Researcher: The target is the 3'-5' exoribonuclease Rv2179c-like domain-containing protein: MRIFYDTEFIDDGRTIDLISIGMVAEDGRELYAVSGEFNVQKLKANPWLVENVWSSLPTRRHEGTRCADCRPSGPGHLDLNHPDVRSRAQIARLVADFILTTPDPQLWAYYSAYDHVALAQLWGPMINLPAGIPMQSDDIVTAAKLAGLTPRNMPKQADGHHNALADARHNRVMAEYIDSVTSR

The starting design is a 71-residue minibinder: MVEFEFDEDDNFTGYEYYPDDYDDYAFRVFAFKAIDKYGIDAEKLKDEETFEKLFEENKEELIKRYKEFRR

The predicted pose of the binder on its target:
Amino acid sequence: MRIFYDTEFIDDGRTIDLISIGMVAEDGRELYAVSGEFNVQKLKANPWLVENVWSSLPTRRHEGTRCADCRPSGPGHLDLNHPDVRSRAQIARLVADFILTTPDPQLWAYYSAYDHVALAQLWGPMINLPAGIPMQSDDIVTAAKLAGLTPRNMPKQADGHHNALADARHNRVMAEYIDSVTSR
Amino acid sequence: MVEFEFDEDDNFTGYEYYPDDYDDYAFRVFAFKAIDKYGIDAEKLKDEETFEKLFEENKEELIKRYKEFRR
Repeated sequence: MRIFYDTEFIDDGRTIDLISIGMVAEDGRELYAVSGEFNVQKLKANPWLVENVWSSLPTRRHEGTRCADCRPSGPGHLDLNHPDVRSRAQIARLVADFILTTPDPQLWAYYSAYDHVALAQLWGPMINLPAGIPMQSDDIVTAAKLAGLTPRNMPKQADGHHNALADARHNRVMAEYIDSVTSR
Repeated sequence: MVEFEFDEDDNFTGYEYYPDDYDDYAFRVFAFKAIDKYGIDAEKLKDEETFEKLFEENKEELIKRYKEFRR
């Protein structure tokens, strides 16, 4: 059974620091989690991440503070009590349970190399990957090329860009479209 | 904000507590300990007595997690 997923992360050229993960299985199960442990200061120093990724995250403004980020025009802070915001250890357990309860699990992502690193790092070094977690992700981009498709020919995502769950749902849409083209 | 202090051999020597920086990496490491283990709102860590009590109960793990997330 295919699991379509997407991650958002901070890439500093040396490390991948997970921001969020979204997963959608063919049986209709979904998972969304936001790391409470990513480097928020690095995110806020990156204008593209602030504009495109932070805007989809659960945030709050604190009362009784002189913090500029808590002003109505400020970006706010990550809401650590939001039900989607989890520790790295909780995300690692949730993702493992989601994959391992999937019969014959197959991981699929769009430009999957970075997403697979972000996912695999949930358990530390590669040697610590839990038994039954796939050692690779399949790439929707590769599947599209083999079907003779170009980016122009792929279904378009209407909204929710750079939200990991919305992007994971769209990954399923693209894969099903590729199936429809290759069914002959 | 929580500033953890270390000597030249990276041994923990103390901390300074500043209650109003929720983006602070040390604060967030501590907040997840409070939420996960005690089920409390992260804003309760603004109360210095609450912070000090929870820190002393979890000192070694909090220092370890701070070192892991310090990037």

How does it sit?

Modeller: Its first helix lays Phe27, Arg28 and Phe32 around the target's Leu80, with Arg28 hydrogen-bonding to the backbone of target Gly36 and Phe38. The preceding binder loop meets target His77, while the second and third helices form salt bridges with target Arg60 and Glu37, respectively. All structures and outcomes here are computed predictions, not measurements.

Researcher: Binder Asp23 forms a salt bridge with the target's Lys44, hydrogen-bonds to its Gln41 and His77, and lies against Val40, near Asp69. Would you expect Asp23→Val to destabilise the complex?

Modeller: Yes, it is likely destabilised. No reliable pose emerges, but valine cannot make aspartate's polar side-chain bonds, which may be the cost.

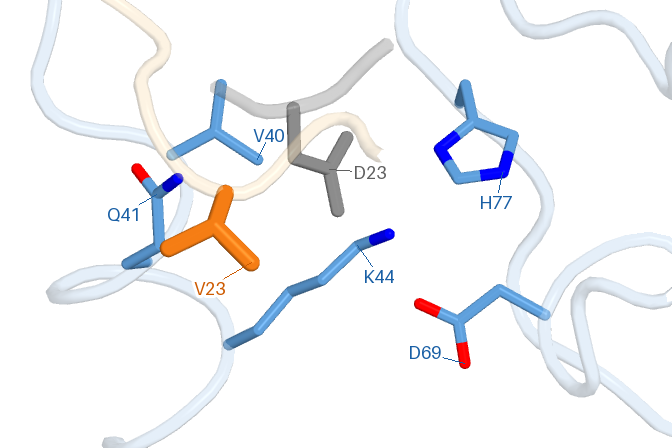
Asp23→Val laid onto the earlier pose, with the old side chain gray, the new one orange, and target Val40, Gln41, Lys44, Asp69 and His77 blue. Only one of the repeated predictions is pictured each time, with dashes for its possible hydrogen bonds; some don't hold up in repeat predictions, and the text doesn't count them.

Researcher: Could Asp23→His, at that same loop position, give a tighter hold?

Modeller: No, a looser hold is predicted, with the binder's placement uncertain. Histidine can hydrogen-bond, but its ring may fit poorly here.

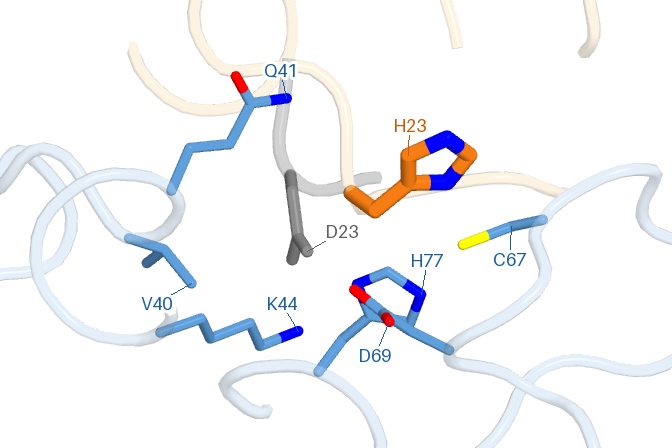
Asp23→His beside target Val40, Gln41, Lys44, Asp69 and His77.

Researcher: Binder Phe69 only grazes target Glu37. How does binding shift, if at all, with Phe69→Tyr plus Asp23→Glu?

Modeller: Predicted binding shifts downward, and the new contacts are unclear. Glutamate keeps the charge but may reach too far, though either swap could be responsible.

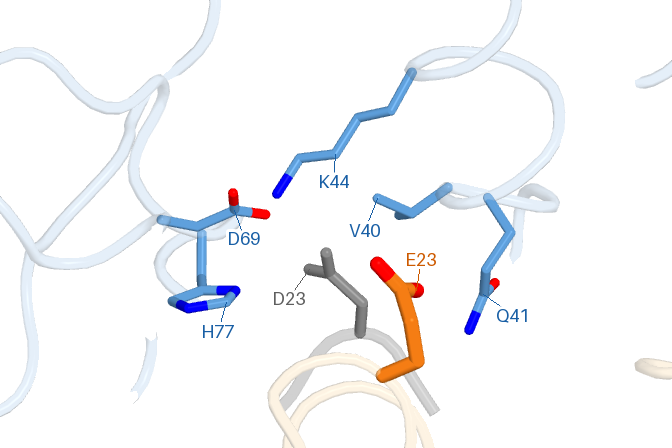
Asp23→Glu laid onto the earlier pose, near target Lys44, Asp69 and His77.

Researcher: Ile35, on the binder's first helix, just brushes target Leu80 and Asn81. Is Ile35→Tyr a help, a hindrance or neither?

Modeller: A predicted hindrance, without a dependable pose. A rigid aromatic ring may be hard to accommodate against this target loop.

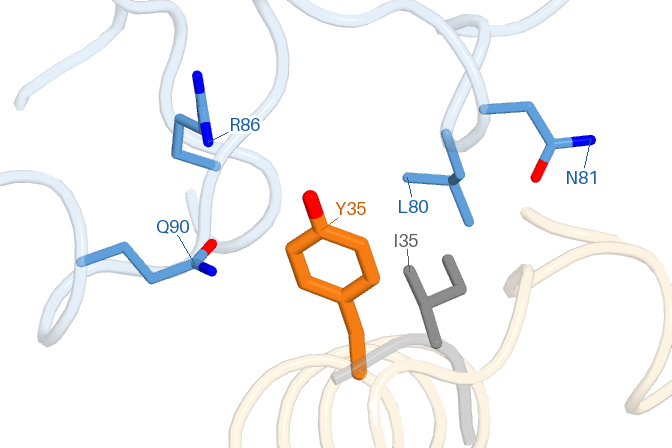
Ile35→Tyr with target Leu80, Asn81, Arg86 and Gln90.

Researcher: Binder Tyr25 rests against target Glu37. Would Tyr25→Thr together with Ile35→Phe destabilise the complex?

Modeller: Yes, that is the prediction, and the binder finds no clear placement. Another ring at 35 is a plausible cause, but this variant cannot separate the swaps.

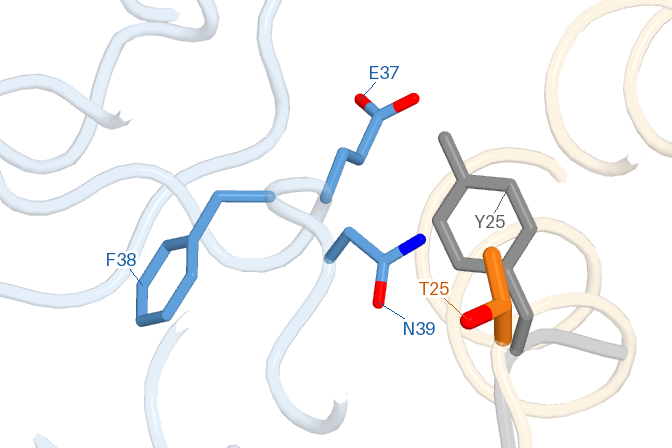
Tyr25→Thr with target Glu37, Phe38 and Asn39.

Researcher: In the binder's loops, Tyr22 leans on target His62 and His77, and Asp41 skims target Asn81. Could Tyr22→Asp with Asp41→Ser tighten the hold?

Modeller: No, the modelled hold is looser and the pose unresolved. Losing the ring against the histidines may matter, although the serine could contribute.

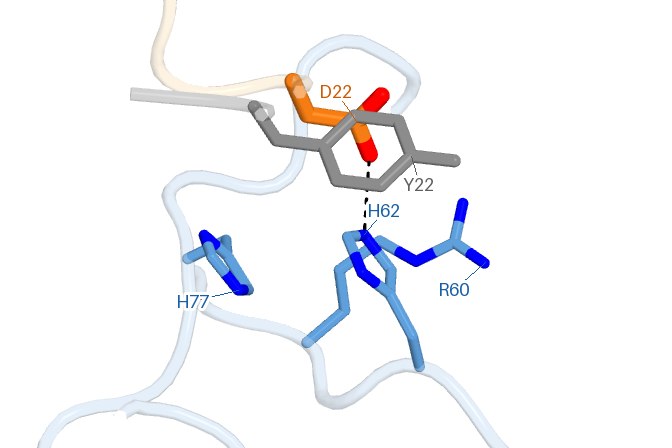
Tyr22→Asp with target Arg60, His62 and His77.

Researcher: Besides bonding to the target's backbone, binder Arg28 touches target Val40 and Leu80. How does binding shift with Arg28→Phe plus Asp23→Ile?

Modeller: Downward in the prediction, with no trustworthy contacts to inspect. Both swaps remove hydrogen-bonding side chains, so either could explain it.

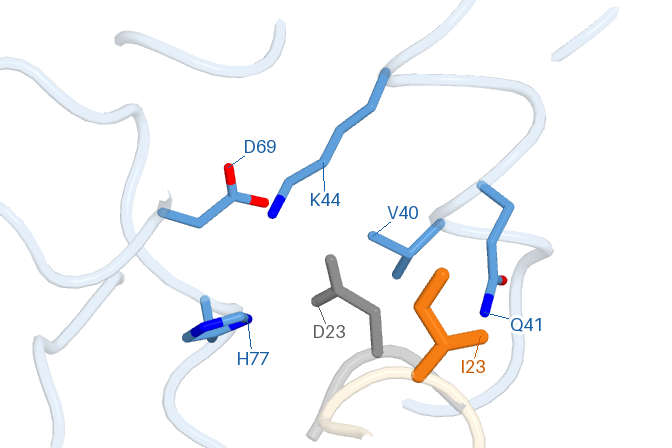
Asp23→Ile laid onto the earlier pose, near target Val40, Lys44 and His77.

Researcher: What is your verdict on Ile35→Arg, given the isoleucine's faint contact with target Leu80 and Asn81?

Modeller: A predicted help, making this the best design so far. Arg35 hydrogen-bonds to the backbone of target Leu80, His82 and Val85. Its long, flexible chain ends in hydrogen-bond donors suited to backbone carbonyls, which apparently outweighs the like charge of nearby target Arg86. Binder Tyr25 also gains a hydrogen bond to target Glu37, and binder Ala31 meets target Leu80.

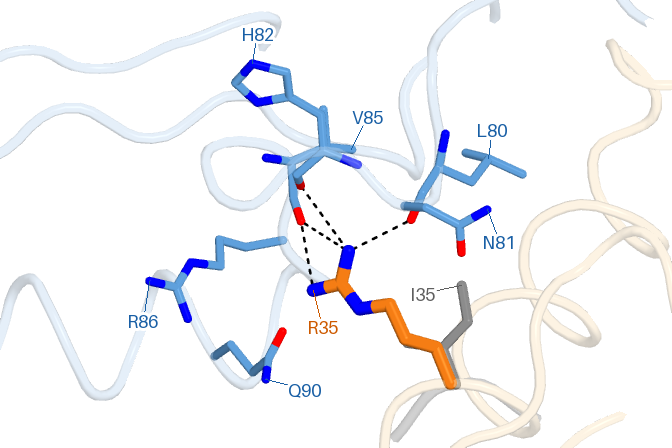
Ile35→Arg with target Leu80, His82, Val85 and Arg86.

Researcher: With Arg35 carried forward, would Tyr25→Asn destabilise the complex by removing that bond to target Glu37?

Modeller: No, predicted stability stays about the same, so the swap is not kept. Asn25 scarcely reaches target Glu37, Phe38 and Asn39. Binder Phe32 loses target Leu80, while binder Asp41 gains a salt bridge to target Arg60. These changes may cancel, or the tyrosine may contribute little.

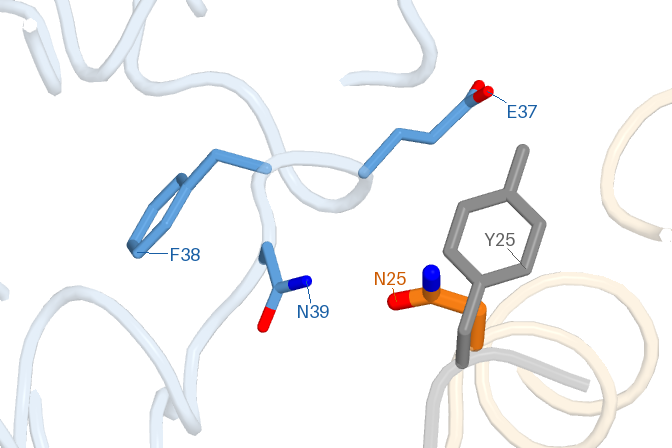
Tyr25→Asn with target Glu37, Phe38 and Asn39.

Researcher: Binder Arg35 bonds to the target's loop backbone. Could another donor, through Arg35→Asn, hold tighter?

Modeller: No, expect a looser hold than the best design so far. The pose is uncertain, but asparagine is probably too short to span the same backbone groups.

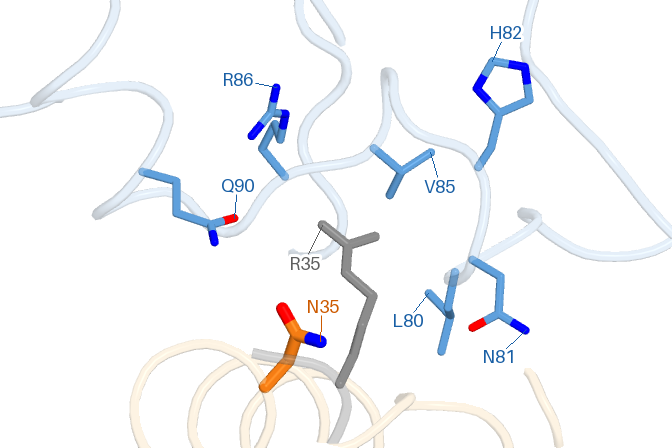
Arg35→Asn with target Leu80, His82 and Val85.

Researcher: How does binding shift when Tyr22→Ser alone replaces the ring against target His62 and His77?

Modeller: Computed binding shifts downward, with no settled placement. This suggests that the histidines need more surface to lie against than a small side chain offers.

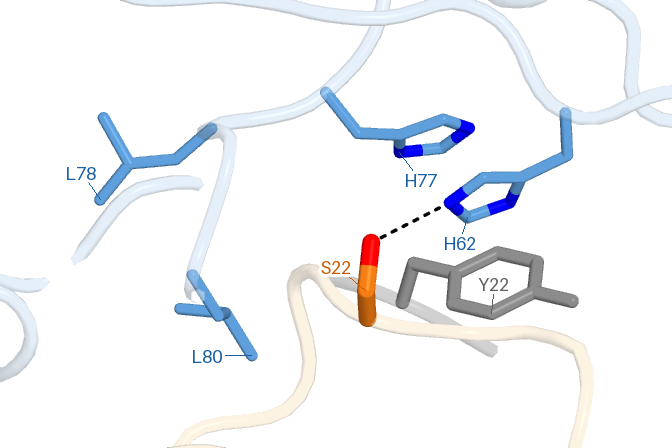
Tyr22→Ser with target His62, His77, Leu78 and Leu80.

Researcher: Binder Phe32 covers target Gly36, Leu80, Val85 and Arg86, and binder Tyr25 still bonds to target Glu37. Do Phe32→Met and Tyr25→Asn together help or hinder?

Modeller: They are predicted to help, and both carry forward. Met32 keeps those neighbours and adds target Glu37 and Ser87, while Asn25 settles against target Asn39. Binder Val29 and Asp36 also pick up target Glu37 and Ser87, respectively. Since Asn25 alone is neutral, methionine probably makes the difference, perhaps by moulding to an uneven surface, though the swaps may cooperate.

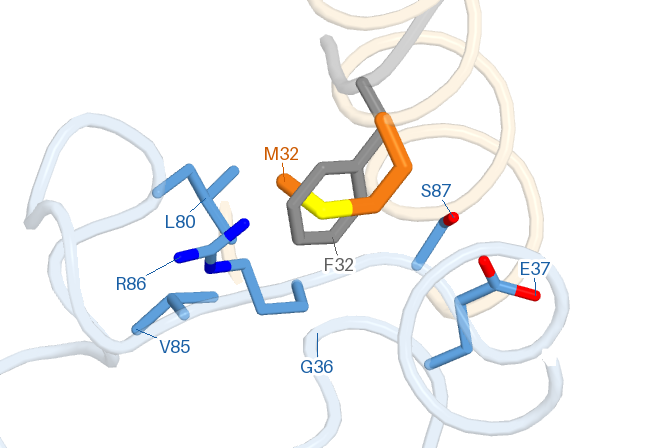
Phe32→Met with target Gly36, Glu37, Leu80, Val85, Arg86 and Ser87.

Researcher: Binder Phe30 and Lys46, on the first and second helices, make no lasting target contact. Would Phe30→Ile with Lys46→Glu destabilise the complex?

Modeller: No, it is likely stabilised, and both join the best design so far. Neither new residue steadily touches the target. Elsewhere, binder Phe69 meets target Asn39, and binder Arg65 nears the like-charged target Arg88. The contacts do not clearly explain the gain.

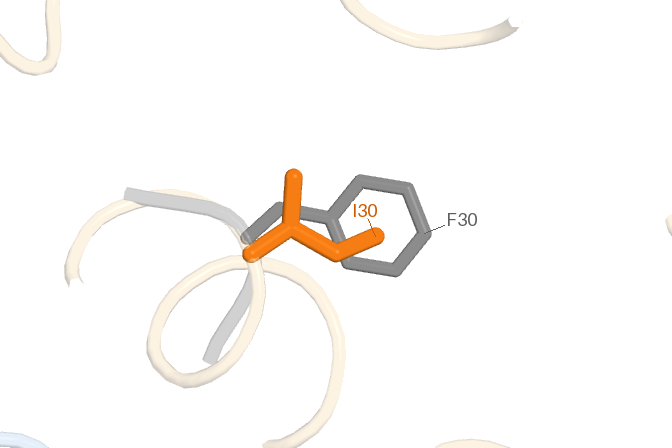
Phe30→Ile, with no target residue close enough to draw.

Researcher: Could Arg35→Tyr give a tighter hold than arginine's bonds to target Leu80, His82 and Val85?

Modeller: No, the predicted hold is far looser. Tyr35 has no persistent target contact, and binder Val29 loses target Glu37. A hydroxyl on a stiff ring presumably cannot replace arginine's spread of donors.

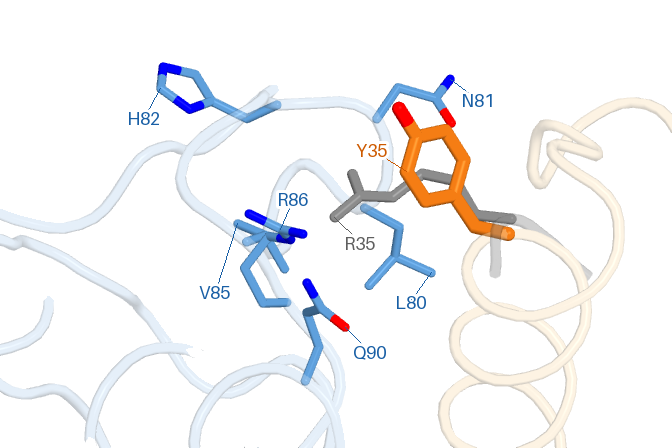
Arg35→Tyr with target Leu80, His82 and Val85.

Researcher: Binder Asp23 still pairs with the target's Lys44, touches its Val40 and bonds to its His77, close to Asp69. How does binding shift with Asp23→Asn?

Modeller: Predicted binding shifts upward, and the swap is kept. Asn23 gives up the salt bridge but hydrogen-bonds to target Asp69 and the backbone of target Gly76. It rests against target Val40 and His77, and its own backbone bonds to target Gln41. Binder Asn25 also gains a bond to the backbone of target Val40. Asparagine probably preserves aspartate's fit while turning a repulsion into a hydrogen bond.

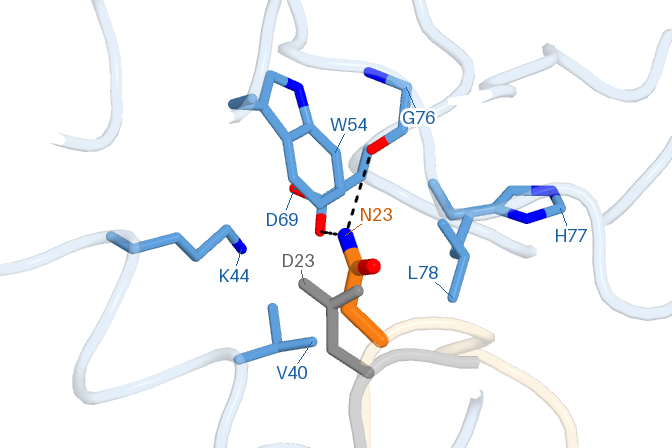
Asp23→Asn with target Val40, Lys44, Asp69, Gly76 and His77.

Researcher: Binder Asn25 now bonds to target Asn39, Val40 and Gln41, while binder Ala31 hardly reaches target Leu80. What is your verdict on Asn25→Ser with Ala31→Ser?

Modeller: A hindrance, by prediction. Ser25 only grazes target Asn39, and Ser31 remains marginal at target Leu80. Binder Arg65, Phe69 and Arg71 lose hydrogen bonds to the target too. Serine may be too short at 25, but neither swap is isolated.

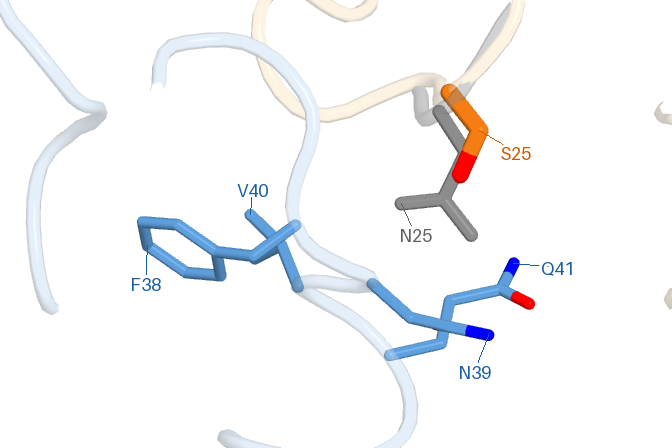
Asn25→Ser with target Phe38, Asn39, Val40 and Gln41.

Researcher: Binder Tyr22 lies against target His62, Cys67 and His77, and binder Arg35 retains its bonds to the target's backbone. Would Tyr22→Leu with Arg35→Trp destabilise the complex?

Modeller: Yes, it is predicted to be greatly destabilised. Leu22 keeps the same neighbours, but Trp35 finds no steady partner. Binder Phe27 loses target Leu80, and binder Asp41 and Ala42 lose contacts with target Asn81. That points toward the missing arginine, as with Arg35→Tyr, without showing that leucine is harmless.

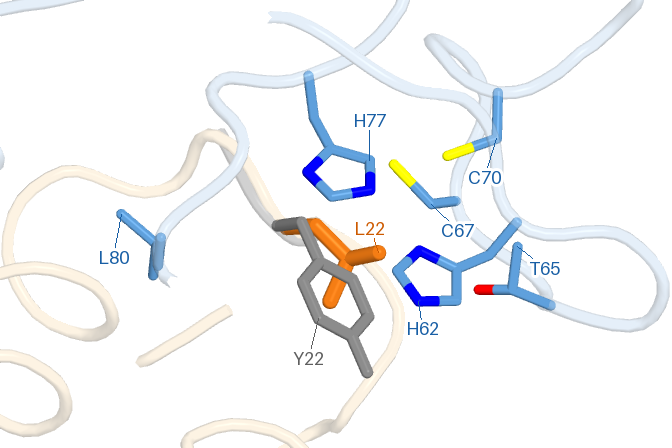
Tyr22→Leu with target His62, Cys67 and His77.

Researcher: Which design is best overall?

Modeller: The one carrying Asp23→Asn, Tyr25→Asn, Phe30→Ile, Phe32→Met, Ile35→Arg and Lys46→Glu. It is predicted to bind far better than the start, with a confidently modelled interface: MVEFEFDEDDNFTGYEYYPDDYNDNAFRVIAMKARDKYGIDAEKLEDEETFEKLFEENKEELIKRYKEFRR

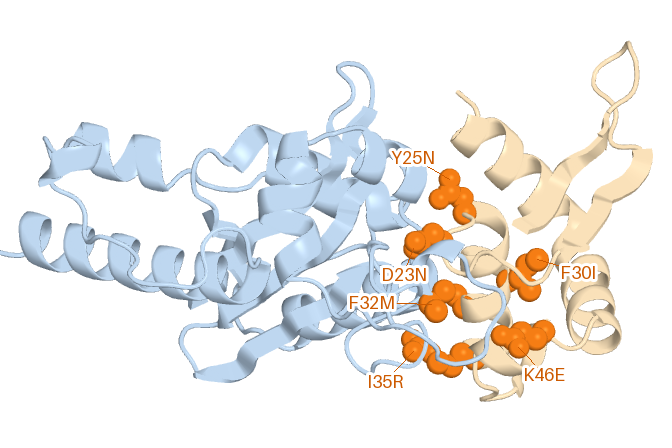
The final complex, with the target pale blue, the binder pale orange and side chains that differ from the start as orange spheres.

Researcher: What does this target want from a binder?

Modeller: The predictions favor hydrogen bonds to its loop backbones, surrounding close packing on its Leu80. On the binder, arginine at 35 is the clearest preference. Arg28 plays a similar role in the model, and flexible, hydrophobic methionine suits position 32 between them.

They also favor a short, neutral amide at binder position 23, beside target Asp69, and tyrosine at 22 against the target's histidines. Binder Asn25 adds hydrogen bonds in the final design, though it brings no gain alone. Binder Ile30 and Glu46 help as a pair for unclear reasons.

The predictions argue against aromatic or short side chains at 35, hydrophobic or larger ones at 23, small polar ones at 22, and serines at 25 and 31 together.